# Editing a minibinder against nucleoside 2-deoxyribosyltransferase

The target is nucleoside 2-deoxyribosyltransferase from Pseudomonadota.

Target sequence: MFEIVEAGKGFYLASRASIPERSAQWRHLRDEKGWNIISTWIDEAGAGETACFGELWSRIKGEISGASCLLLYVEPDDFPLKGALVEVGLAMGEGIPIYVAAPGITLEGLTMRPLGSWVIHPTVTVFQSLDDALEAAAKHPGVRKVI

Starting binder: HKSALERALEYSLAQFQRILREVEEAEAEVEEELEEGEEGEEGGEELERRRRRLASLRPQLLMAIANVREKLAAQ

Predicted complex (target, then binder):
């Protein structure tokens, strides 16, 4: 008998990086609450800058390629999205689920502002709370640390 | 009771159905303006561009609604 170690894929969490309280919240979820968040940017946020943007985006691409799903957290004051849309596009290219936690956000108009028409894509699901998006993500293997 | 995924899918369905209705209303407005023929050549071209954009959106919304319904049925 051999032991099959399931490669525990975590999930990639994207949110506005310029808000230190957010990255601290994600580190807390990862470090204290057993969420397997693989985004390395959350350890770098709060300094506000990277020494090499090319290295950053190559690393992000690799992390998303290794994720079970992407969770995008957005609040009404976070728009317009910039780097987060690139991360969403990378996740779409990988064909992994995209869970959008969008508290306080209603889709408006023909292009589904402020999120955008990309939410129509079949891999995208919009949630009205972070807890609901996390619950959906938790159904993927490796999103929670093994008990 | 309903899972978080079921609640999110129901929310998305309601949003897409509302937006589809808005697209249909906008299409009707553009068709009425084109039938009246009151626009100059440049105005008529703008109306035709808007018509084509709306026509492109409708099938995407219908597909999104169908996909959400399939996901809900699988729950």

All structures and binding changes here come from a computational model judging predicted interfaces, and none is measured.

## 1. What do A4E and E22K do to the binder?

Prediction: The modelled interface deteriorates sharply. In the starting design, A4 of the binder's first helix rests against target D132 and E135, while binder E22 grazes target G109 and L110. The mutant cannot be placed reliably on the target. A glutamate beside two acidic residues may be repelled, although the charge reversal at position 22 could also contribute.

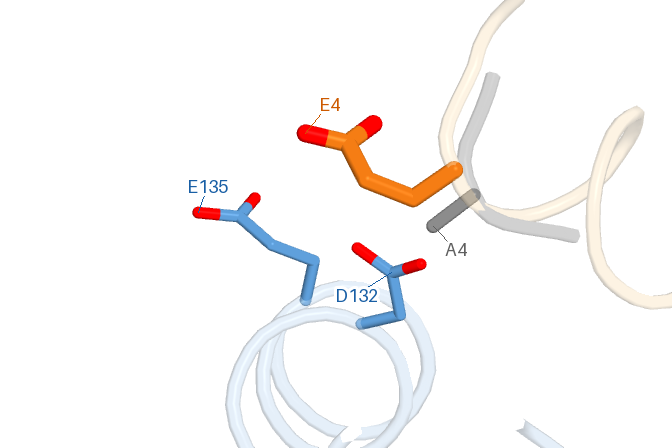
A4E beside target D132 and E135, with the old side chain in gray, the new one in orange and target residues in blue. Dashes in these pictures mark polar contacts in a single prediction; only those that persist from model to model count as bonds in the text.

## 2. How does the binder fare with S12F and I19F?

Prediction: The pair is strongly disfavored by the calculation. Both edits fall in the first helix, where S12 lightly touches target V126 and I19 lies against target M112. With two phenylalanines, the binding pose becomes uncertain. The rings may need more room than these sites offer, but either edit could be responsible.

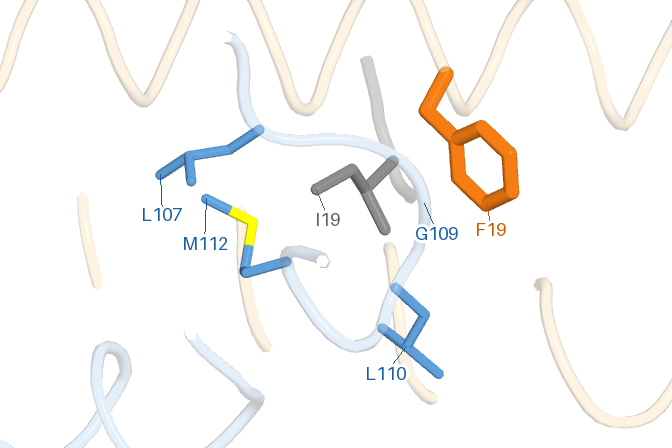
I19F near target L107, G109, L110 and M112.

## 3. What happens with R7L and L54Y?

Prediction: These edits are expected to hurt. Binder R7 forms a salt bridge with target D132, and L54, in the binder's second helix, brushes target L110. No dependable pose emerges for the mutant. Leucine cannot pair with an acid, so the lost salt bridge is a plausible cause, though the larger tyrosine may add a cost of its own.

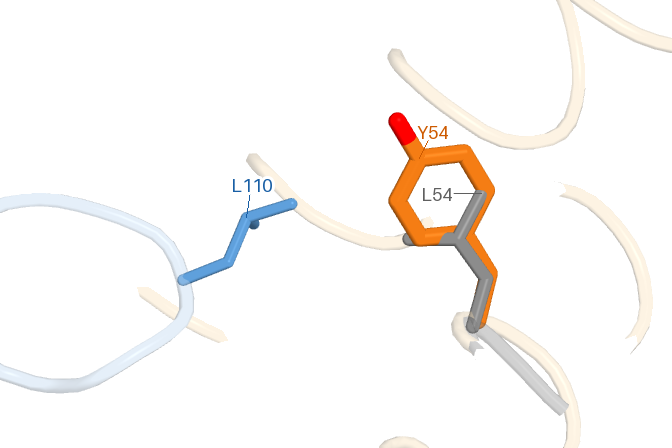
L54Y near target L110.

## 4. What is the effect of A8Q with Y11W?

Prediction: The predicted effect is strongly negative. Binder A8 sits against F127 on a target strand, and binder Y11 leans on target Q128. Both edits add bulk, about one helical turn apart, and the mutant's placement is unclear. Glutamine may fit poorly where a methyl group meets an aromatic ring, but this pair cannot separate its effect from that of tryptophan.

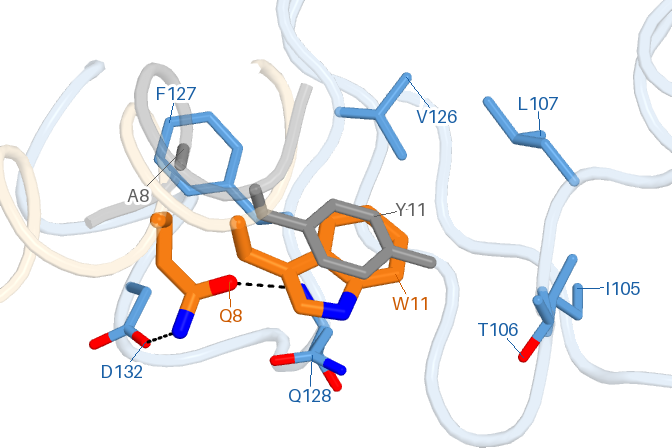
A8Q and Y11W among target I105, T106, L107, V126, F127, Q128 and D132.

## 5. How do A4H and L57V compare with the parent sequence?

Prediction: The mutant is inferior by the score, and the starting design remains the parent sequence. Histidine puts a ring where binder A4 meets target D132 and E135. In the second helix, valine shortens the leucine that reaches target L110, and it is also a poorer helix former. With no trustworthy pose to inspect, crowding at one site and lost packing at the other are both possible.

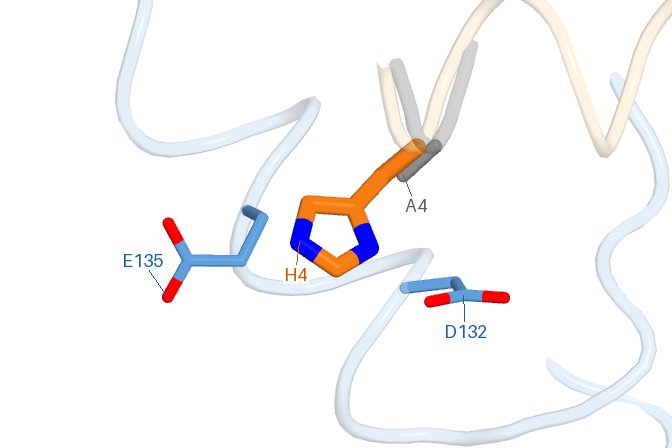
A4H beside target D132 and E135.

## 6. What follows from R7Y and L9M?

Prediction: The calculation disfavors this mutant by a wide margin. Binder R7 again gives up the charge that pairs with target D132, while L9, which only skims target T125, becomes a more flexible methionine. The model finds no convincing arrangement. Both replacements of R7 accompany a decline, which suggests that the salt bridge matters, although neither is tested alone.

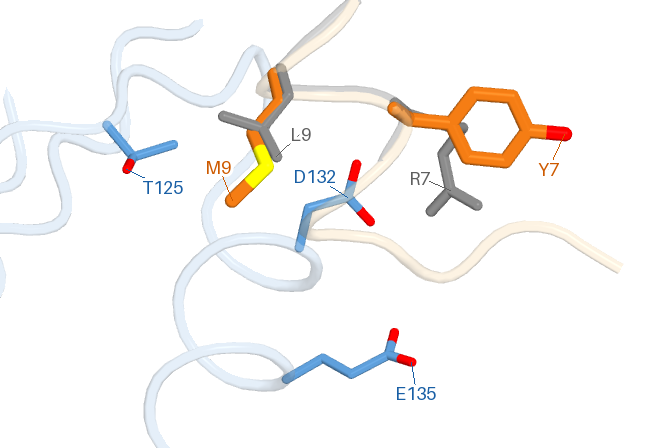
R7Y and L9M with target T125, D132 and E135.

## 7. What does L61M do?

Prediction: The modelled interface improves, and L61M joins the parent sequence. In the binder's second helix, L61 makes faint contact with target M112 and I120, whereas M61 keeps only the faint contact with M112. The contacts do not explain the gain. An unbranched, flexible side chain may simply settle more comfortably beside this hydrophobic patch.

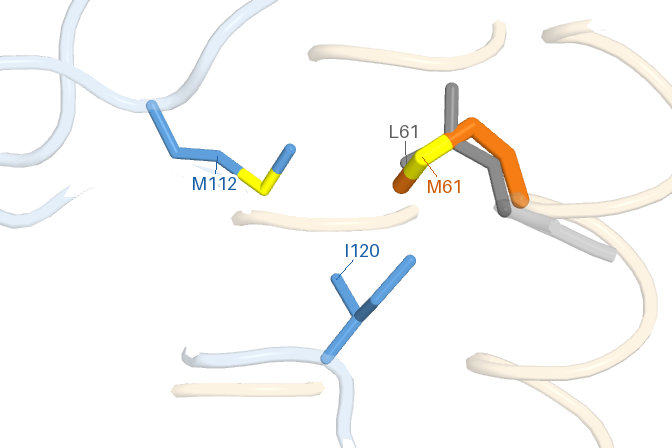
L61M near target M112 and I120.

## 8. Where do A8L and L57M take the design?

Prediction: Together they are expected to hurt badly. Binder A8 normally meets target F127 and binder L57 meets target L110, but the mutant has no well-defined pose. Both replacements are hydrophobic, so a simple mismatch in polarity is unlikely. As with glutamine, leucine may be too large for position 8, though the edit at 57 clouds that reading.

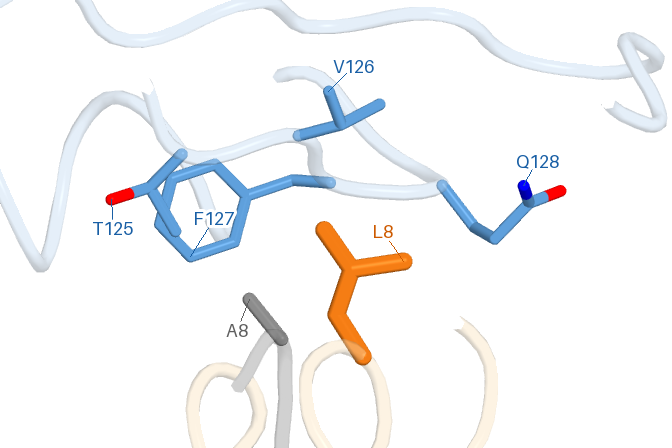
A8L facing target T125, V126, F127 and Q128.

## 9. What comes of A64D and K71Y?

Prediction: The mutant is far inferior by the score. In the parent's second helix, A64 nestles against target I120, and K71 donates a hydrogen bond to the backbone of target P122. After the edits, the binder's position is unresolved. Aspartate would press a charge against a hydrocarbon side chain, which is usually costly, and tyrosine would put a stiff ring in place of lysine's flexible reach. Either could account for the decline.

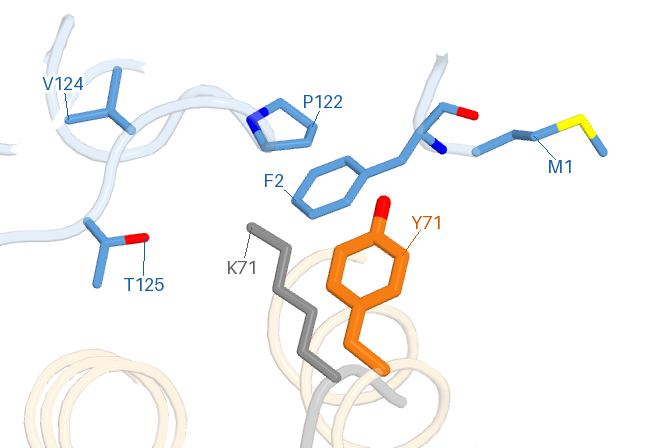
K71Y near target M1, F2, P122, V124 and T125.

## 10. How does the first helix respond to A8P?

Prediction: The effect is predicted to be large and negative. The contact between binder A8 and target F127 gives way to an uncertain pose, and this time a single edit is responsible. Proline lacks the backbone NH needed for helical hydrogen bonding, so it probably distorts the helix where it meets the target. Alanine offers both small size and good helix geometry, a combination that glutamine, leucine and proline all lack.

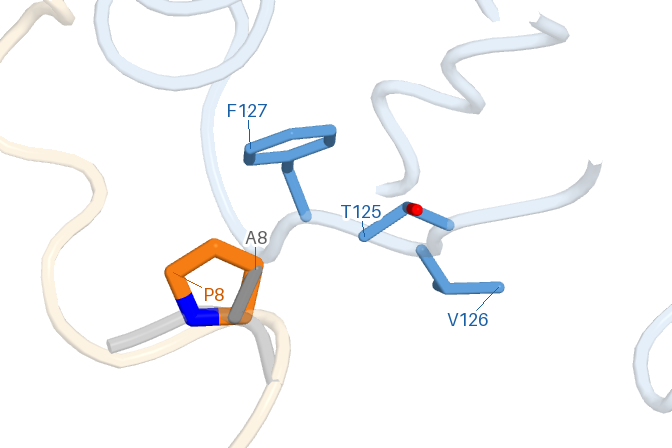
A8P, laid onto the earlier design's pose, with target T125, V126 and F127.

## 11. What difference does S12T make?

Prediction: S12T is disfavored by the calculation. Serine and threonine at this binder position both make only glancing contact with target V126, so the contacts give no clear reason. Threonine branches right next to the backbone, which may sit awkwardly in the helix while adding no useful interaction.

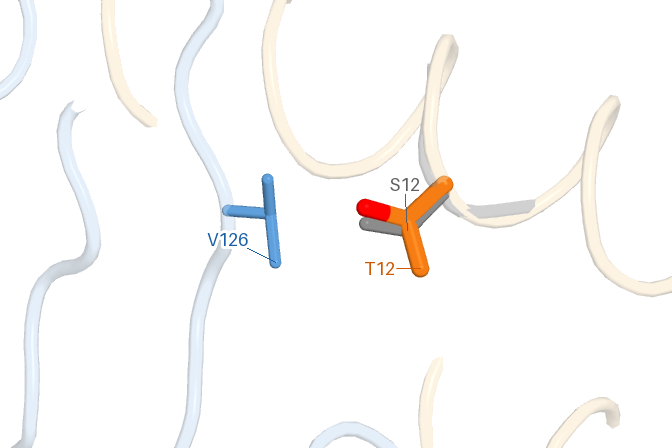
S12T beside target V126.

## 12. What changes with K71Q?

Prediction: The predicted effect is roughly neutral, and the parent sequence keeps K71. Binder Q71 loses the hydrogen bond to the backbone of target P122 and now just brushes that residue. Elsewhere, binder F16 gains contact with target M112. The two changes may offset each other, or lysine's hydrogen bond may contribute little to begin with.

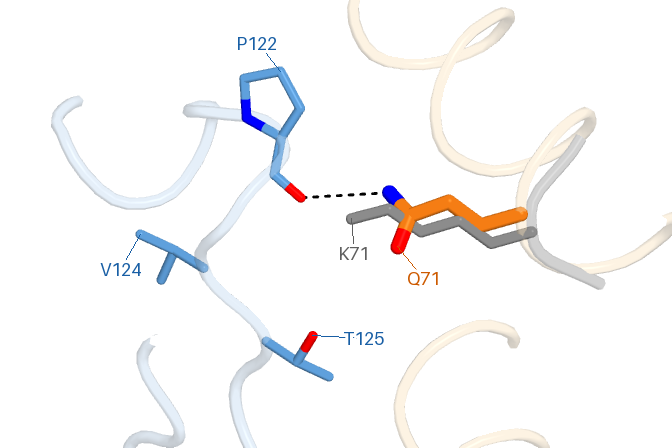
K71Q near target P122, V124 and T125.

## 13. What is the result of E22D with A64N?

Prediction: The modelled interface deteriorates greatly. E22D retains the charge but shortens a binder side chain that hardly reaches target G109 and L110. A64N brings a polar amide to the contact with target I120. The mutant cannot be positioned with confidence. Since aspartate at 64 also accompanies a large decline, this site probably prefers something small and nonpolar, but both mutants carry a second edit.

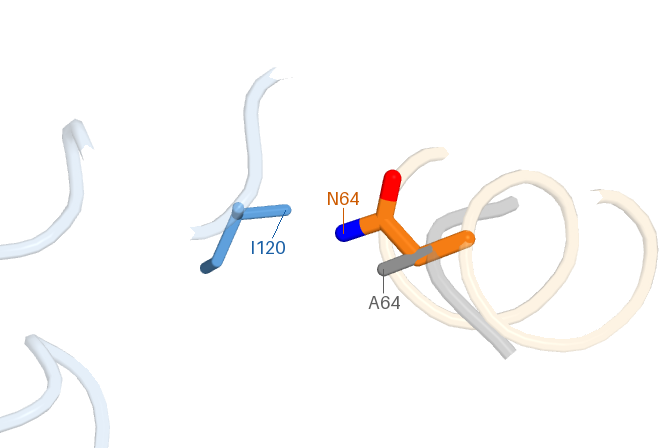
A64N beside target I120.

## 14. How do I19L and M61I affect the design?

Prediction: These edits are strongly disfavored by the calculation. In the current parent, binder I19 lies against target L110 and M112, and binder M61 lightly touches the same M112. Although both edits preserve hydrophobic character, no reliable pose remains. Side-chain shape appears to matter around this target loop, though the cost cannot be divided between the two edits.

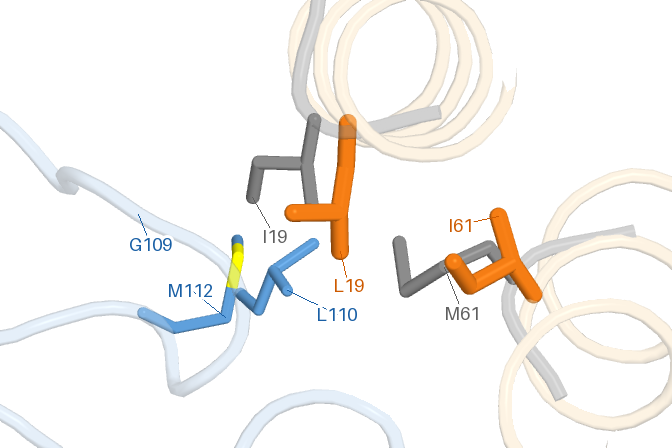
I19L and M61I around target G109, L110 and M112.

## 15. What happens when R18E is paired with M61D?

Prediction: The combination is expected to hurt severely. Binder R18 hydrogen bonds to the backbone of target L107, and binder M61 borders target M112. The mutant's binding geometry is in doubt. Glutamate cannot replace arginine as a hydrogen-bond donor and may be repelled by nearby target E108, while aspartate brings charge to a hydrophobic patch. Both are plausible liabilities.

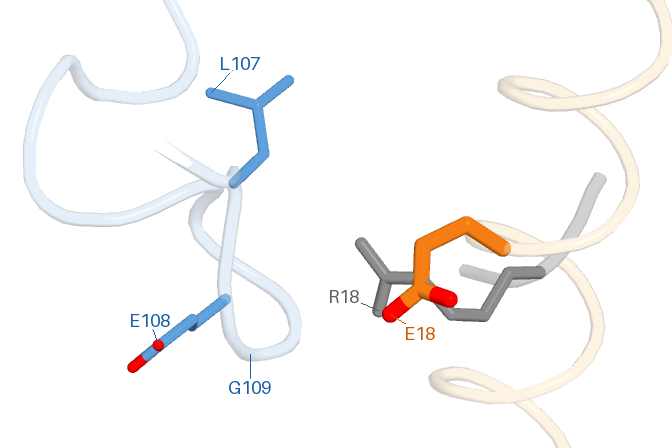
R18E, laid onto the earlier design's pose, with target L107, E108 and G109.

## 16. How does the binder do with Y11W and E70A?

Prediction: This mutant is superior by the score, and both edits enter the parent sequence. Where binder Y11 leans on target Q128, W11 spreads across target T106, L107, V126 and Q128. Binder Q15 and F16 also pick up contacts with target L107. Binder position 70 has no persistent target contact before or after.

The broad indole ring is the likelier source of the gain, although alanine could help by stabilizing the second helix. The result also casts suspicion on A8Q in mutant 4, which shares Y11W but lacks L61M and E70A.

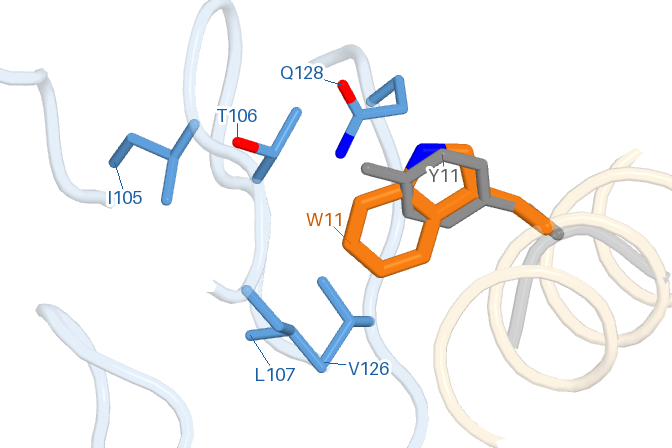
Y11W among target I105, T106, L107, V126 and Q128.

## 17. What do S12N and K71R do together?

Prediction: The modelled interface improves, and both edits are kept. Binder N12 turns serine's glancing contact with target V126 into firmer packing and a hydrogen bond to its backbone. Binder R71 retains the bond to the backbone of target P122 and adds bonds to the V124 backbone and to T125. Binder L5 and L9 now rest on target T125, while W11 and F16 lose their contacts with target L107.

Asparagine's amide and arginine's guanidinium seem well suited to the polar groups along this target strand, offering bonds that the other residues tried here are not seen to make. Neither edit is tested alone, so the credit belongs to the pair.

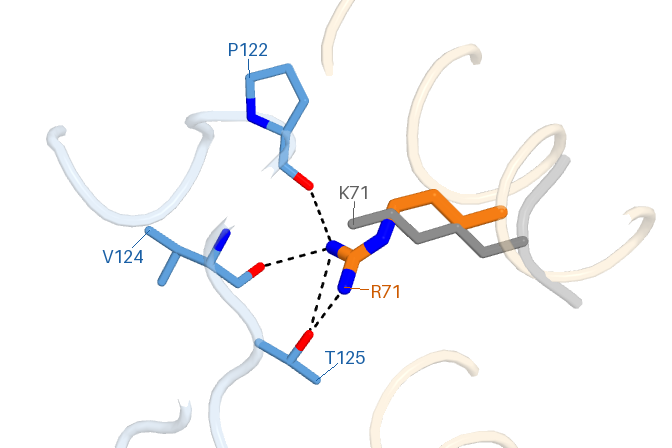
K71R with target P122, V124 and T125.

## What this target wants from a binder

The best design overall is mutant 17, which carries Y11W, S12N, L61M, E70A and K71R. It is far superior to the starting design by the score, and its interface is predicted with confidence.

Final binder: HKSALERALEWNLAQFQRILREVEEAEAEVEEELEEGEEGEEGGEELERRRRRLASLRPQMLMAIANVRARLAAQ

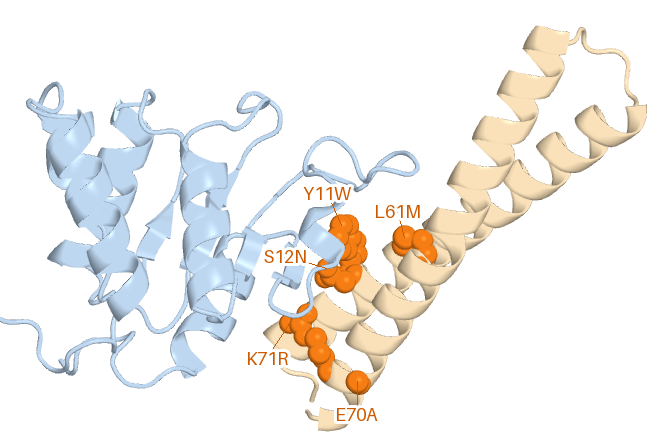
The final complex, with the target in pale blue, the binder in pale orange and side chains that differ from the start as orange spheres.

The predictions favor small residues where the binder approaches closely: A4 against target D132 and E135, A8 against target F127, and A64 against target I120. Binder position 11 appears to welcome a large aromatic side chain, with tryptophan covering target T106, V126 and Q128.

Hydrophobic contacts carry much of the remaining modelled interface. Binder F16 meets target V119 and I120, I19 meets target L110 and M112, and L57 also meets target L110. Methionine is favored over leucine at binder position 61.

The favored polar residues each have a target partner. Binder R7 pairs with target D132, and R18 bonds to the backbone of target L107. Binder N12 and R71 supply hydrogen bonds along the target stretch from P122 to V126.

The calculations argue against proline at binder position 8 and threonine at 12. More tentatively, because the evidence comes from paired edits, they disfavor extra bulk at 4 and 8, polar groups at 64, reshaped hydrophobic side chains at 19 and 57, isoleucine or aspartate at 61, and the loss of arginine at 7 or 18.